H15 is the only histidine in the site studied here, a largely helical face of the bacteriophytochrome heme oxygenase BphO from Nonlabens. Around it the target offers greasy side chains (L18, F28, L105, V109, F171), aromatic ones with some polarity (Y48, Y98, W141) and a scatter of positive charge (R8, R138, K142, K149). Heme oxygenases break open heme to make biliverdin.

The binder is a 64-residue minibinder made of three helices. Each variant below is compared with the parent, the best design so far, and replaces it only if it is predicted to do better. No measured affinities support any of this: the structures and the outcomes are both computed.

Target sequence: MILINNLRSRTKELHEKLDKAPHSIAIFNQNISKEYFLEILMLNYKAYLPIEKSLSMERQPISRWIEHDYFELTQRDIHLPNIESISFTPLEMIGALYVVEGSLLGGAVIGKQLSENKNLDYNINSMQFYTSSNEERRARWKATLKLLKEDYTTSEMDEIVVGAIKTFNHFINIMT

Starting binder, the first parent: MSSAIEYIAGAGWSIADRFSKLDDEDEDKYLDQFFDLVESGLDNEEFVSRLVALLKEVEEVSQS

Folding the sequences together gives this model.
């Protein structure tokens, strides 16, 4: 619980800044064209891929869902040339995981909103980025919370928070 | 409606954080309720209304 309190308090402003990203607001206020949805996929791919390449994830990367959706809509592979991964220590990886896995519930809300929109010019139900398994999203966030509730020293917690801040700053630089 | 939409948009990345301060029993209970709403057949207006209410209740429980 102490680490979770540190993460929440020390990343609060970064959370708020990211939540105001233009595409997040647009999804709730307008029909998202296929072309705009592809732009959203590319922005998120630039955000998730470099982080996830540096994480030792046992679960399917969120960037793989984006790859699926891009191919489904365009019949072409999504691709970023010359990608530099973001370097993390093992403890910083826990902070990065908090950010990546912490996006899963918000993604499900967006998926629900898009699934109820009858005016989309593409099949949202065949997409994965926002609409993949909710059972998996629930399980992944619970597993992440269990990891964050372990005992850490003050020094370890500071290093974990650095990892979260690095990840949020990367997302903010791409999304805003 | 606009206020509810702004509340949810402003809580987007932080939605998961709302559940992080719950004890294990409440965590399971409220995550189940969250995903029941997401999987519901509710139209977006009713979904948003119920989601805002759920998130406010989670915040109240996590502070007590």
């Amino acid at each position: 619980m102490i680490l979770i309190n540190n993460l929440r308090s020390r990343t609060k402003e970064l959370h708020e800044k990211l939540d105001k990203a233009p595409h997040s607001i647009a999804i709730f206020n307008q029909n998202i064209s296929k072309e705009y949805f592809l732009e959203i996929l590319m922005l998120n791919y630039k955000a998730y891929l470099p982080i996830e390449k540096s994480l030792s994830m046992e679960r399917q990367p969120i960037s793989r869902w984006i790859e699926h959706d891009y191919f489904e809509l365009t019949q072409r592979d999504i691709h970023l040339p010359n990608i530099e991964s973001i370097s993390f220590t093992p403890l910083e990886m826990i902070g990065a995981l908090y950010v990546v896995e912490g996006s899963l519930l918000g993604g499900a809300v967006i998926g629900k909103q898009l699934s109820e929109n009858k005016n989309l010019d593409y099949n949202i139900n065949s997409m994965q980025f926002y609409t993949s398994s909710n059972e998996e999203r629930r399980a992944r966030w619970k597993a992440t919370l269990k990891l964050l509730k372990e005992d850490y020293t003050t020094s370890e917690m500071d290093e974990i928070v650095v990892g979260a801040i690095k990840t949020f700053n990367h997302f903010i630089n791409i999304m805003t | 409606m606009s206020s509810a939409i702004e509340y949810i948009a402003g809580a987007g990345w932080s939605i998961a954080d709302r559940f992080s301060k719950l004890d294990d029993e409440d965590e399971d209970k409220y995550l189940d309720q969250f995903f029941d709403l997401v999987e519901s057949g509710l139209d977006n207006e009713e979904f948003v209304s119920r989601l805002v209410a759920l998130l406010k209740e989670v915040e109240e429980v996590s502070q007590s």

## F35Y with F47T

F35, on the binder's helix 2, rests against the target's L105, N134, R137 and R138. F47, on helix 3, covers V109 and K112. One substitution adds a hydroxyl to a ring; the other replaces a ring with a small polar side chain.

The pair is predicted to bind much more weakly than the parent, which stays in place. Y35 keeps only N134 and R138, and T47 keeps only K112, so both greasy contacts, L105 and V109, are gone. New hydrogen bonds from D28 and E39 to the target do not make up for this. Lost hydrophobic contact is the likely reason, though the pair cannot show which substitution costs more.

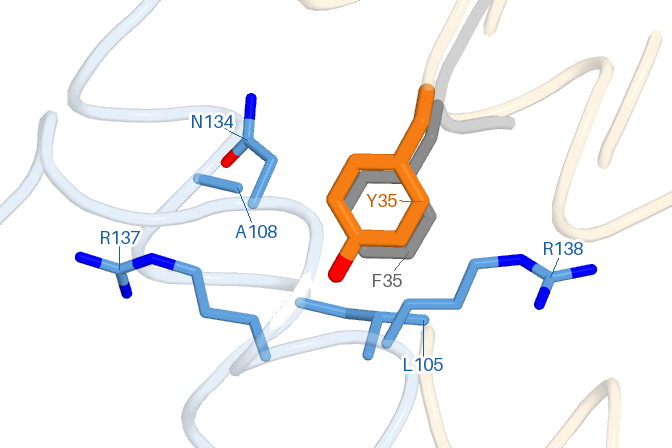
F35Y, with the old side chain in gray, the new one in orange and the target's L105, A108, N134, R137 and R138 in blue. Each close-up shows one of several predicted models, with close polar atoms joined by dashes; some don't hold up in repeat predictions, and the text doesn't count them.

## A16Y

A16 sits on helix 1 against the target's G102, L105 and W141, and its backbone hydrogen-bonds to W141. Tyrosine puts a large aromatic side chain in place of a methyl group.

This variant is expected to hurt binding, and the parent is kept. Y16 gains a hydrogen bond to H15 and touches Y98, but the backbone bond to W141 disappears, and neighboring D17 loses its own hydrogen bond to H15. The likely problem is size: the new ring gains contacts at the expense of ones already there.

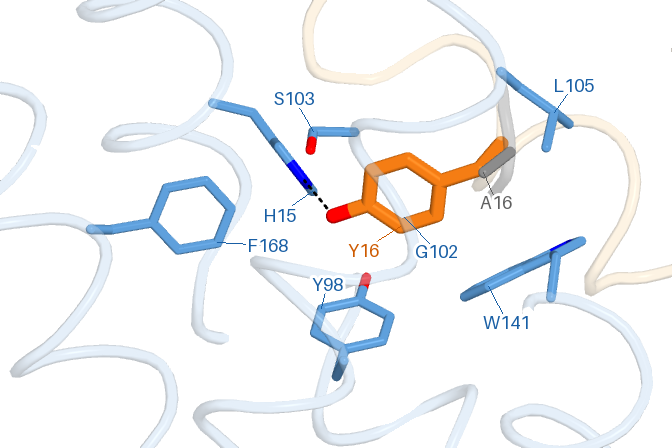
A16Y beside the target's H15, Y98, G102, S103, L105, W141 and F168.

## S20A with E39Q

S20, near the end of helix 1, touches the target's I4. E39, at the end of helix 2, lies against N134. The first substitution removes a hydroxyl; the second removes a negative charge while nearly keeping the shape.

Predicted affinity is essentially unchanged, and the parent stays. A20 still meets I4 and Q39 still meets N134. Neither the hydroxyl nor the charge made a listed polar contact with the target, which probably explains why losing both matters so little.

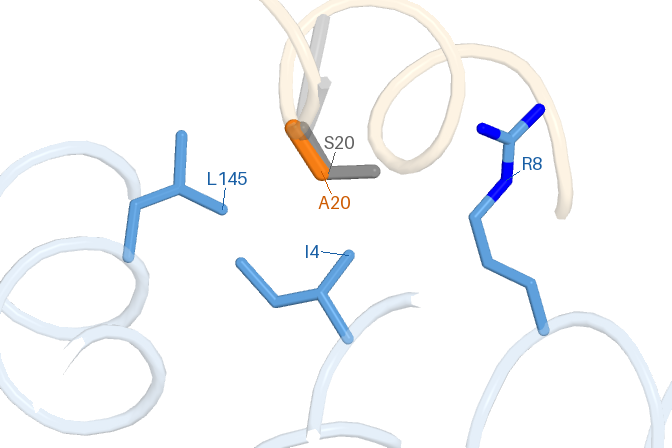
S20A near the target's I4, R8 and L145.

## A9N with S14N

Both positions are on helix 1. A9 nestles against the target's F28, while S14 only grazes H15 and D19. Each becomes asparagine, which is larger than either and polar.

The variant is predicted to bind about as tightly as the parent, so nothing is carried forward. N9 leaves F28 and turns to D19, touching it and hydrogen-bonding to its backbone; N14 changes little. Meanwhile W13 loses its backbone hydrogen bond to D19, and D17 loses its bond to H15. Gains and losses plausibly cancel.

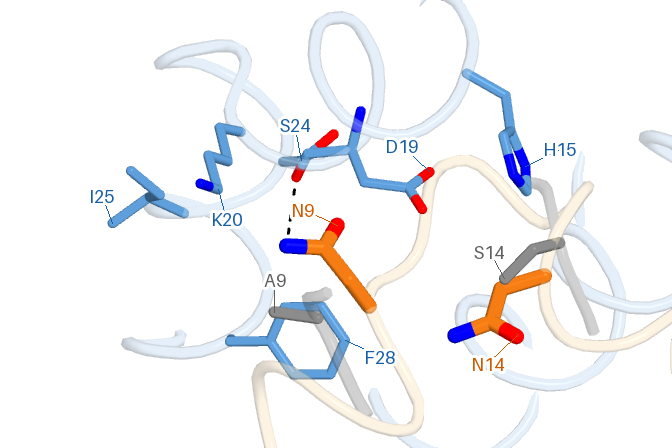
A9N and S14N with the target's H15, D19, K20, S24, I25 and F28.

## F34Y

F34 points from helix 2 into a greasy patch formed by the target's L105 and V109. Tyrosine keeps the ring and adds one hydroxyl.

Even this small substitution is expected to reduce affinity, and the parent is retained. The contacts alone do not explain it: Y34 still covers L105 and V109, and its side chain adds a hydrogen bond to the backbone of L105. One possible reason is the cost of burying a polar group among hydrophobic side chains.

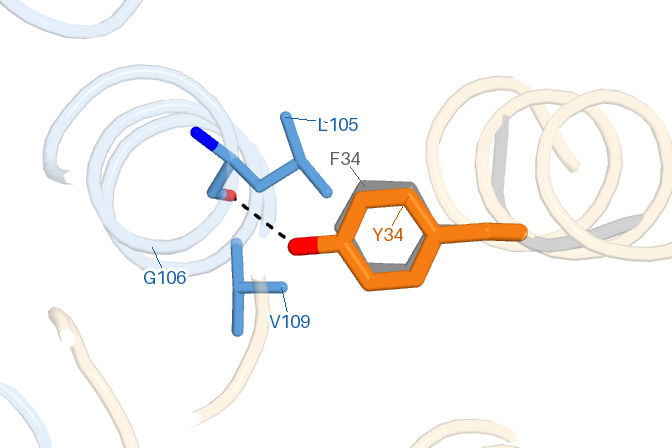
F34Y against the target's L105, G106 and V109.

## N44L with E59S

N44, on helix 3, hydrogen-bonds through its side chain to the backbone of the target's Q113 and also touches E116. E59, further along the same helix, has no steady contact with the target. The variant puts leucine at 44 and serine at 59.

No real change in affinity is predicted, and the parent stays. L44 still rests on Q113 but gives up the hydrogen bond and E116; S59, like E59, makes no steady contact. The lost hydrogen bond may be worth little here, or leucine's greasier surface may offset it.

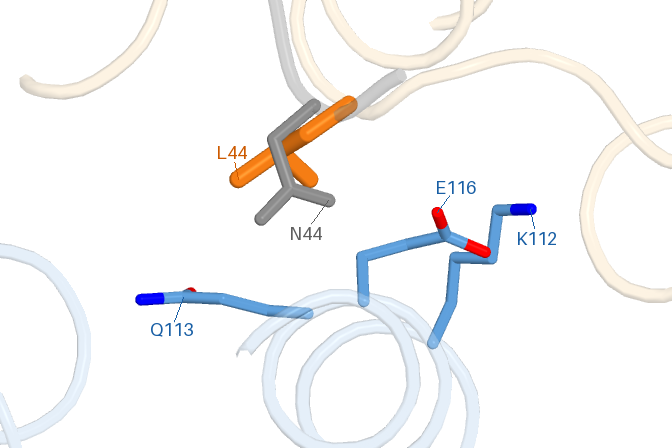
N44L near the target's K112, Q113 and E116.

## K21P

K21 lies in the loop between helices 1 and 2, leaning on the target's R8 even though both side chains are positively charged. Proline is uncharged, compact and rigid.

This variant is predicted to bind more tightly, and it becomes the new parent. P21 still touches R8, now without the clash of like charges, and that is the likeliest reason. The neighborhood also shifts. W13 reaches Y48 and M175, and S14 hydrogen-bonds to D19, while I5 loses F28, I15 loses L105 and D17 loses its hydrogen bond to H15.

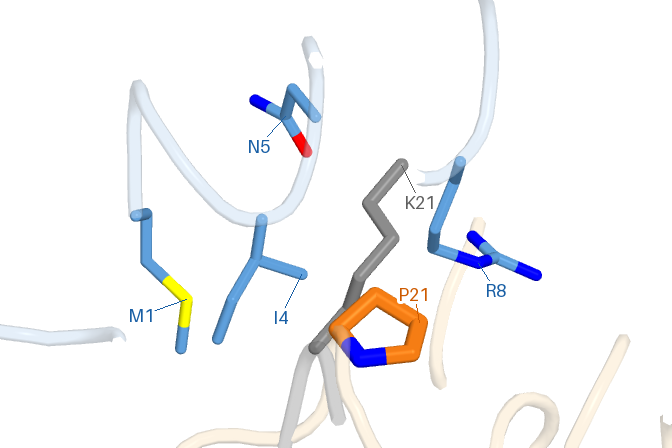
K21P with the target's M1, I4, N5 and R8.

## A16Y in the P21 parent

The same substitution now goes into the new parent. A16 has the same partners as before: G102, L105 and W141 on the target, plus the backbone hydrogen bond to W141.

Tyrosine is again expected to hurt, and the parent holds. Y16 hydrogen-bonds to H15 and spreads over H15, Y98, G102, L105 and W141, yet the backbone bond to W141 is lost as before. A longer contact list does not guarantee a better prediction; the bulk probably disturbs a place that suits a small residue.

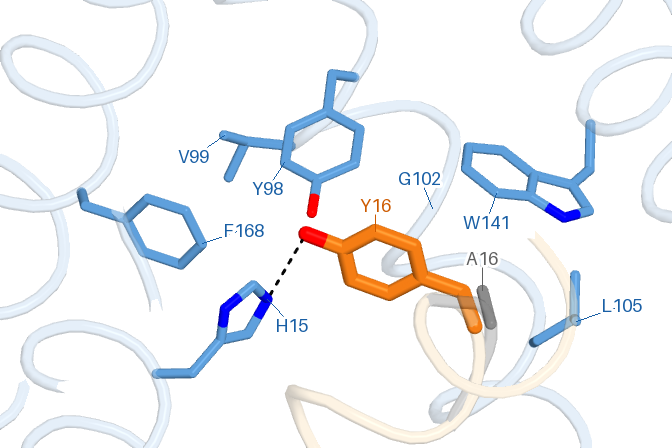
A16Y in the P21 parent, with the target's H15, Y98, V99, G102, L105, W141 and F168.

## P21H with F35L

P21 rests on the target's R8 from its loop. F35, on helix 2, spans L105, N134, R137 and R138. Here histidine replaces the proline, and leucine, greasy but not aromatic, replaces the phenylalanine.

The pair is predicted to bind more weakly than the parent, which remains. H21 gains hydrogen bonds to N5 and R8. L35, however, touches only N134 and E135, losing L105 and both arginines, and G12 drops its backbone hydrogen bond to D19. The shrunken contact at 35 is a reasonable suspect, but the two substitutions are not separated.

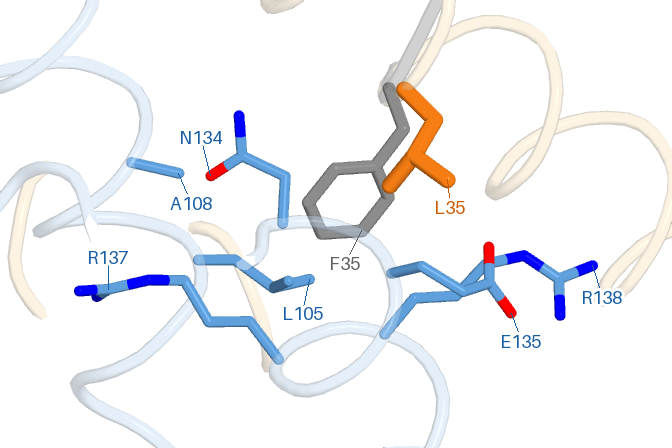
F35L near the target's L105, A108, N134, E135, R137 and R138.

## E27D with L42K

E27, on helix 2, forms a salt bridge with the target's K149 and lies along L145. L42, in the loop before helix 3, uses its backbone to hydrogen-bond to K112. Aspartate shortens the acid by one carbon; lysine adds a positive charge.

The variant is expected to bind less tightly, so the parent stays. D27 keeps K149 and adds a salt bridge with K142 but leaves L145, while K42 keeps its backbone bond. The contacts give no clear verdict. One possibility is that K42 brings unwelcome positive charge near K112.

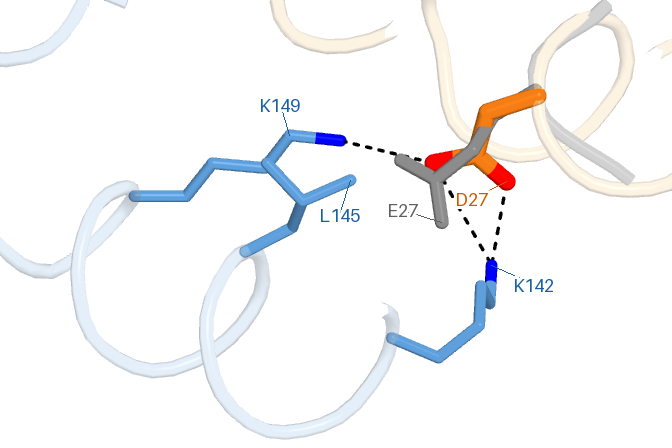
E27D with the target's K142, L145 and K149.

## D17N

In the current parent D17, on helix 1, forms a salt bridge with the target's R8, hydrogen-bonds to Y98 and touches H15. Asparagine has nearly the same shape but no charge.

The substitution is predicted to weaken binding, and the parent is kept. N17 holds on to Y98 and gains a backbone hydrogen bond to R8, but the salt bridge is gone. W13 shifts as well, leaving D19, Y48 and M175 for H15, F168 and the backbone of V99. Losing the negative charge opposite R8 is the simplest explanation.

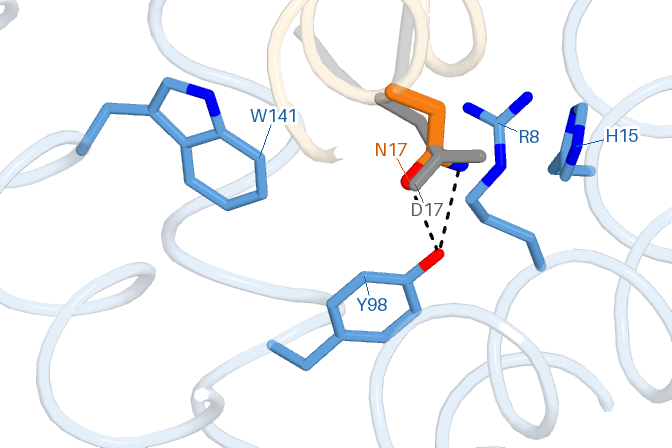
D17N beside the target's R8, H15, Y98 and W141.

## D17L with V38F

D17 has the partners just described: R8, H15 and Y98. V38, on helix 2, touches the target's A108. Leucine replaces the acid, and phenylalanine enlarges the valine.

Together they are expected to reduce affinity by a large margin, and the parent stands. L17 still meets H15 and Y98 but has no polar link to either Y98 or R8. F38 reaches V109 and K112 as well as A108, while the backbone hydrogen bonds from G12 to D19 and from S40 to K112 vanish. The lost charge at 17 probably contributes, though the share due to V38F is unknown.

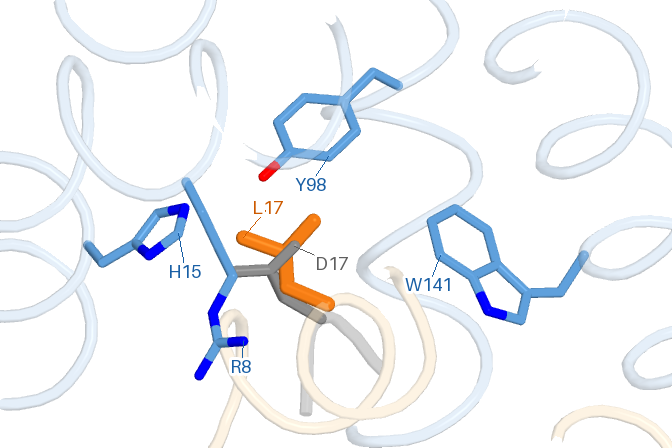
D17L beside the target's R8, H15, Y98 and W141.

## D32T

D32, on helix 2, forms a salt bridge with the target's R138. Threonine is uncharged but can still form hydrogen bonds.

Predicted affinity barely moves, and the parent is unchanged. T32 hydrogen-bonds to R138, and the backbone of D28 gains a hydrogen bond to the same arginine. These polar contacts may stand in for the lost salt bridge.

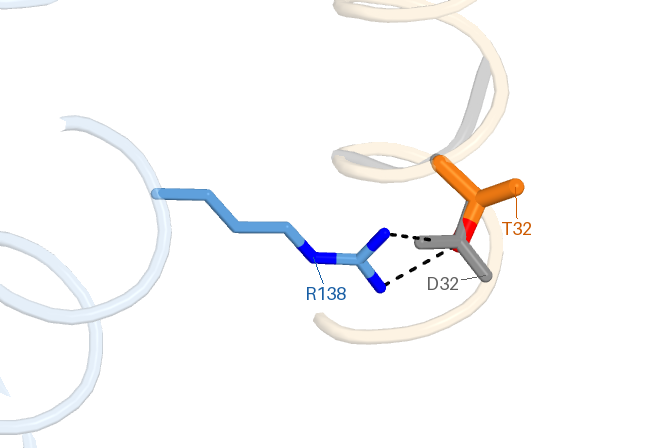
D32T facing the target's R138.

## A16P

A16 still sits against the target's G102, L105 and W141, with its backbone bonded to W141. Proline is fairly small, but it fits poorly in the middle of a helix.

The variant is predicted to bind more weakly, leaving the parent in place. P16 touches G102 and W141 but loses L105 and the backbone hydrogen bond. W13 also moves away from Y48 and M175 toward F168. The missing backbone bond is the likely link to A16Y, which lost it too.

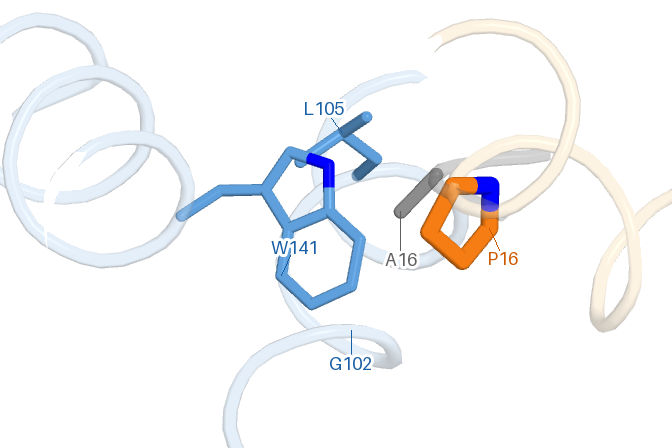
A16P with the target's G102, L105 and W141.

## G12N with L31P

G12, on helix 1, hydrogen-bonds through its backbone to the target's D19. L31, on helix 2, covers W141 and K142. Asparagine gives position 12 a polar side chain, and proline goes into the middle of helix 2.

This pair is expected to hurt, and the parent remains. N12 loses the bond to D19 and makes only loose contact around it. P31 has no steady contact at all, and nearby D24 loses its salt bridge with K149 while E27 loses L145. Proline disturbing helix 2 would fit these losses, but the part played by G12N stays open.

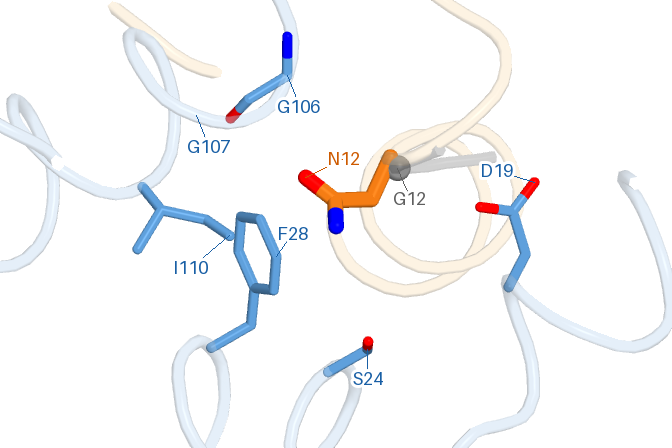
G12N near the target's D19, S24, F28, G106, G107 and I110.

## D24V with E27F

D24 and E27, both on helix 2, each form a salt bridge with the target's K149, and E27 also touches L145. Here both acids give way to hydrophobic side chains.

The pair is predicted to bind more weakly, so the parent is kept. V24 makes no steady contact. F27 gains a broad surface over W141, K142 and L145, but K149 is left with neither of its acidic partners. That loss of charge pairing is the probable cause, shared between two substitutions that are not tested apart.

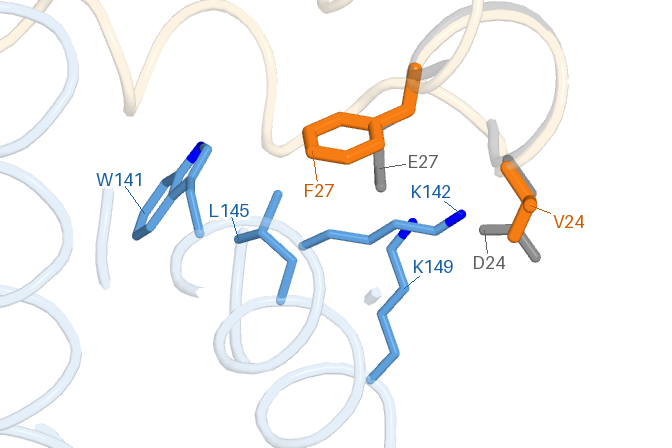
E27F and D24V with the target's W141, K142, L145 and K149.

## I5K with G12L

Both residues are on helix 1. I5 sits only loosely near the target's F28 and Q30, and G12 offers just its backbone hydrogen bond to D19. Lysine makes position 5 charged; leucine gives position 12 a greasy side chain.

The variant is expected to enhance affinity, and it becomes the parent. L12 keeps the bond to D19 and fills in against S24, V109 and I110, while K5 settles on F28. Elsewhere W13 adds a backbone hydrogen bond to H15, I15 regains L105 and E39 bonds to N134. New hydrophobic contact at 12 is a likely contributor, but I5K is not tested alone.

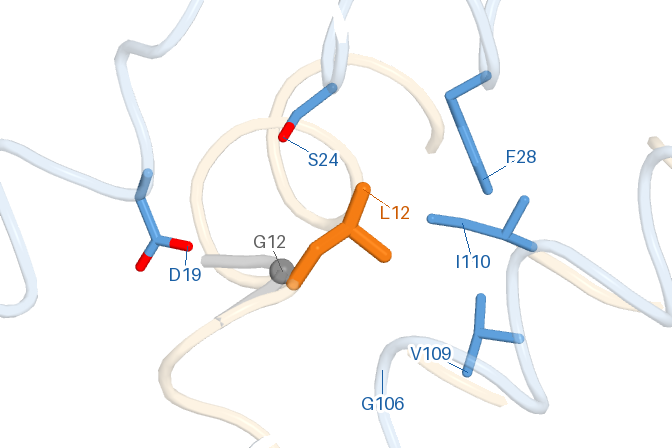
G12L with the target's D19, S24, F28, G106, V109 and I110.

## The design that results

The last parent is the overall best. It differs from the start by K21P, I5K and G12L, and is predicted to bind far more tightly.

Final binder: MSSAKEYIAGALWSIADRFSPLDDEDEDKYLDQFFDLVESGLDNEEFVSRLVALLKEVEEVSQS

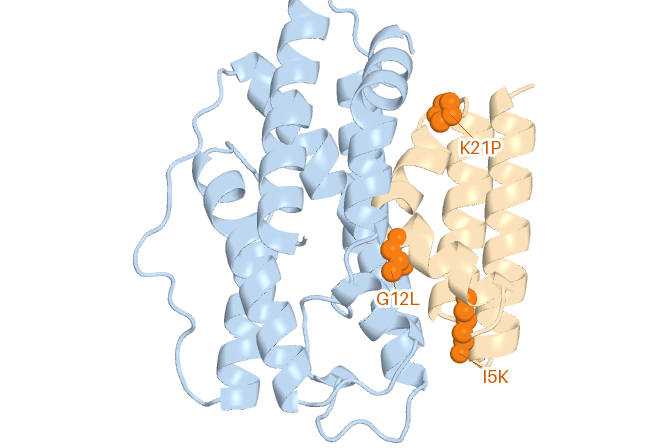
The whole final complex, with the target in pale blue, the binder in pale orange and the side chains that differ from the start as orange spheres.

## What this target wants from a binder

The predictions favor a greasy center with charges placed around it. Against L105 and V109, position 34 wants phenylalanine; even tyrosine is predicted to cost affinity. Phenylalanine also looks preferable at 35 and 47, though their replacements were only tried in pairs. At 12, leucine appears in a favored pair and asparagine in a disfavored one, which suggests, without proving, that a hydrophobic side chain suits the pocket by S24, V109 and I110.

Position 16 favors alanine, small enough to sit by W141 and keep its backbone hydrogen bond; tyrosine and proline both lose that bond and are both predicted to be worse.

Charge should oppose charge. Aspartate at 17 suits R8 and Y98, and acids at 24 and 27 suit K149, with the doubt that comes from paired tests. Near R8, position 21 favors uncharged proline over lysine. The salt bridge from 32 to R138 seems replaceable by a hydrogen bond.

Positions 9, 14, 20, 39 and 44 tolerate the substitutions tried, so they leave room for other design needs. What to avoid is bulk at 16, lost charge at 17, polar groups in the greasy center, and trusting a new hydrogen bond to pay for whatever it displaces.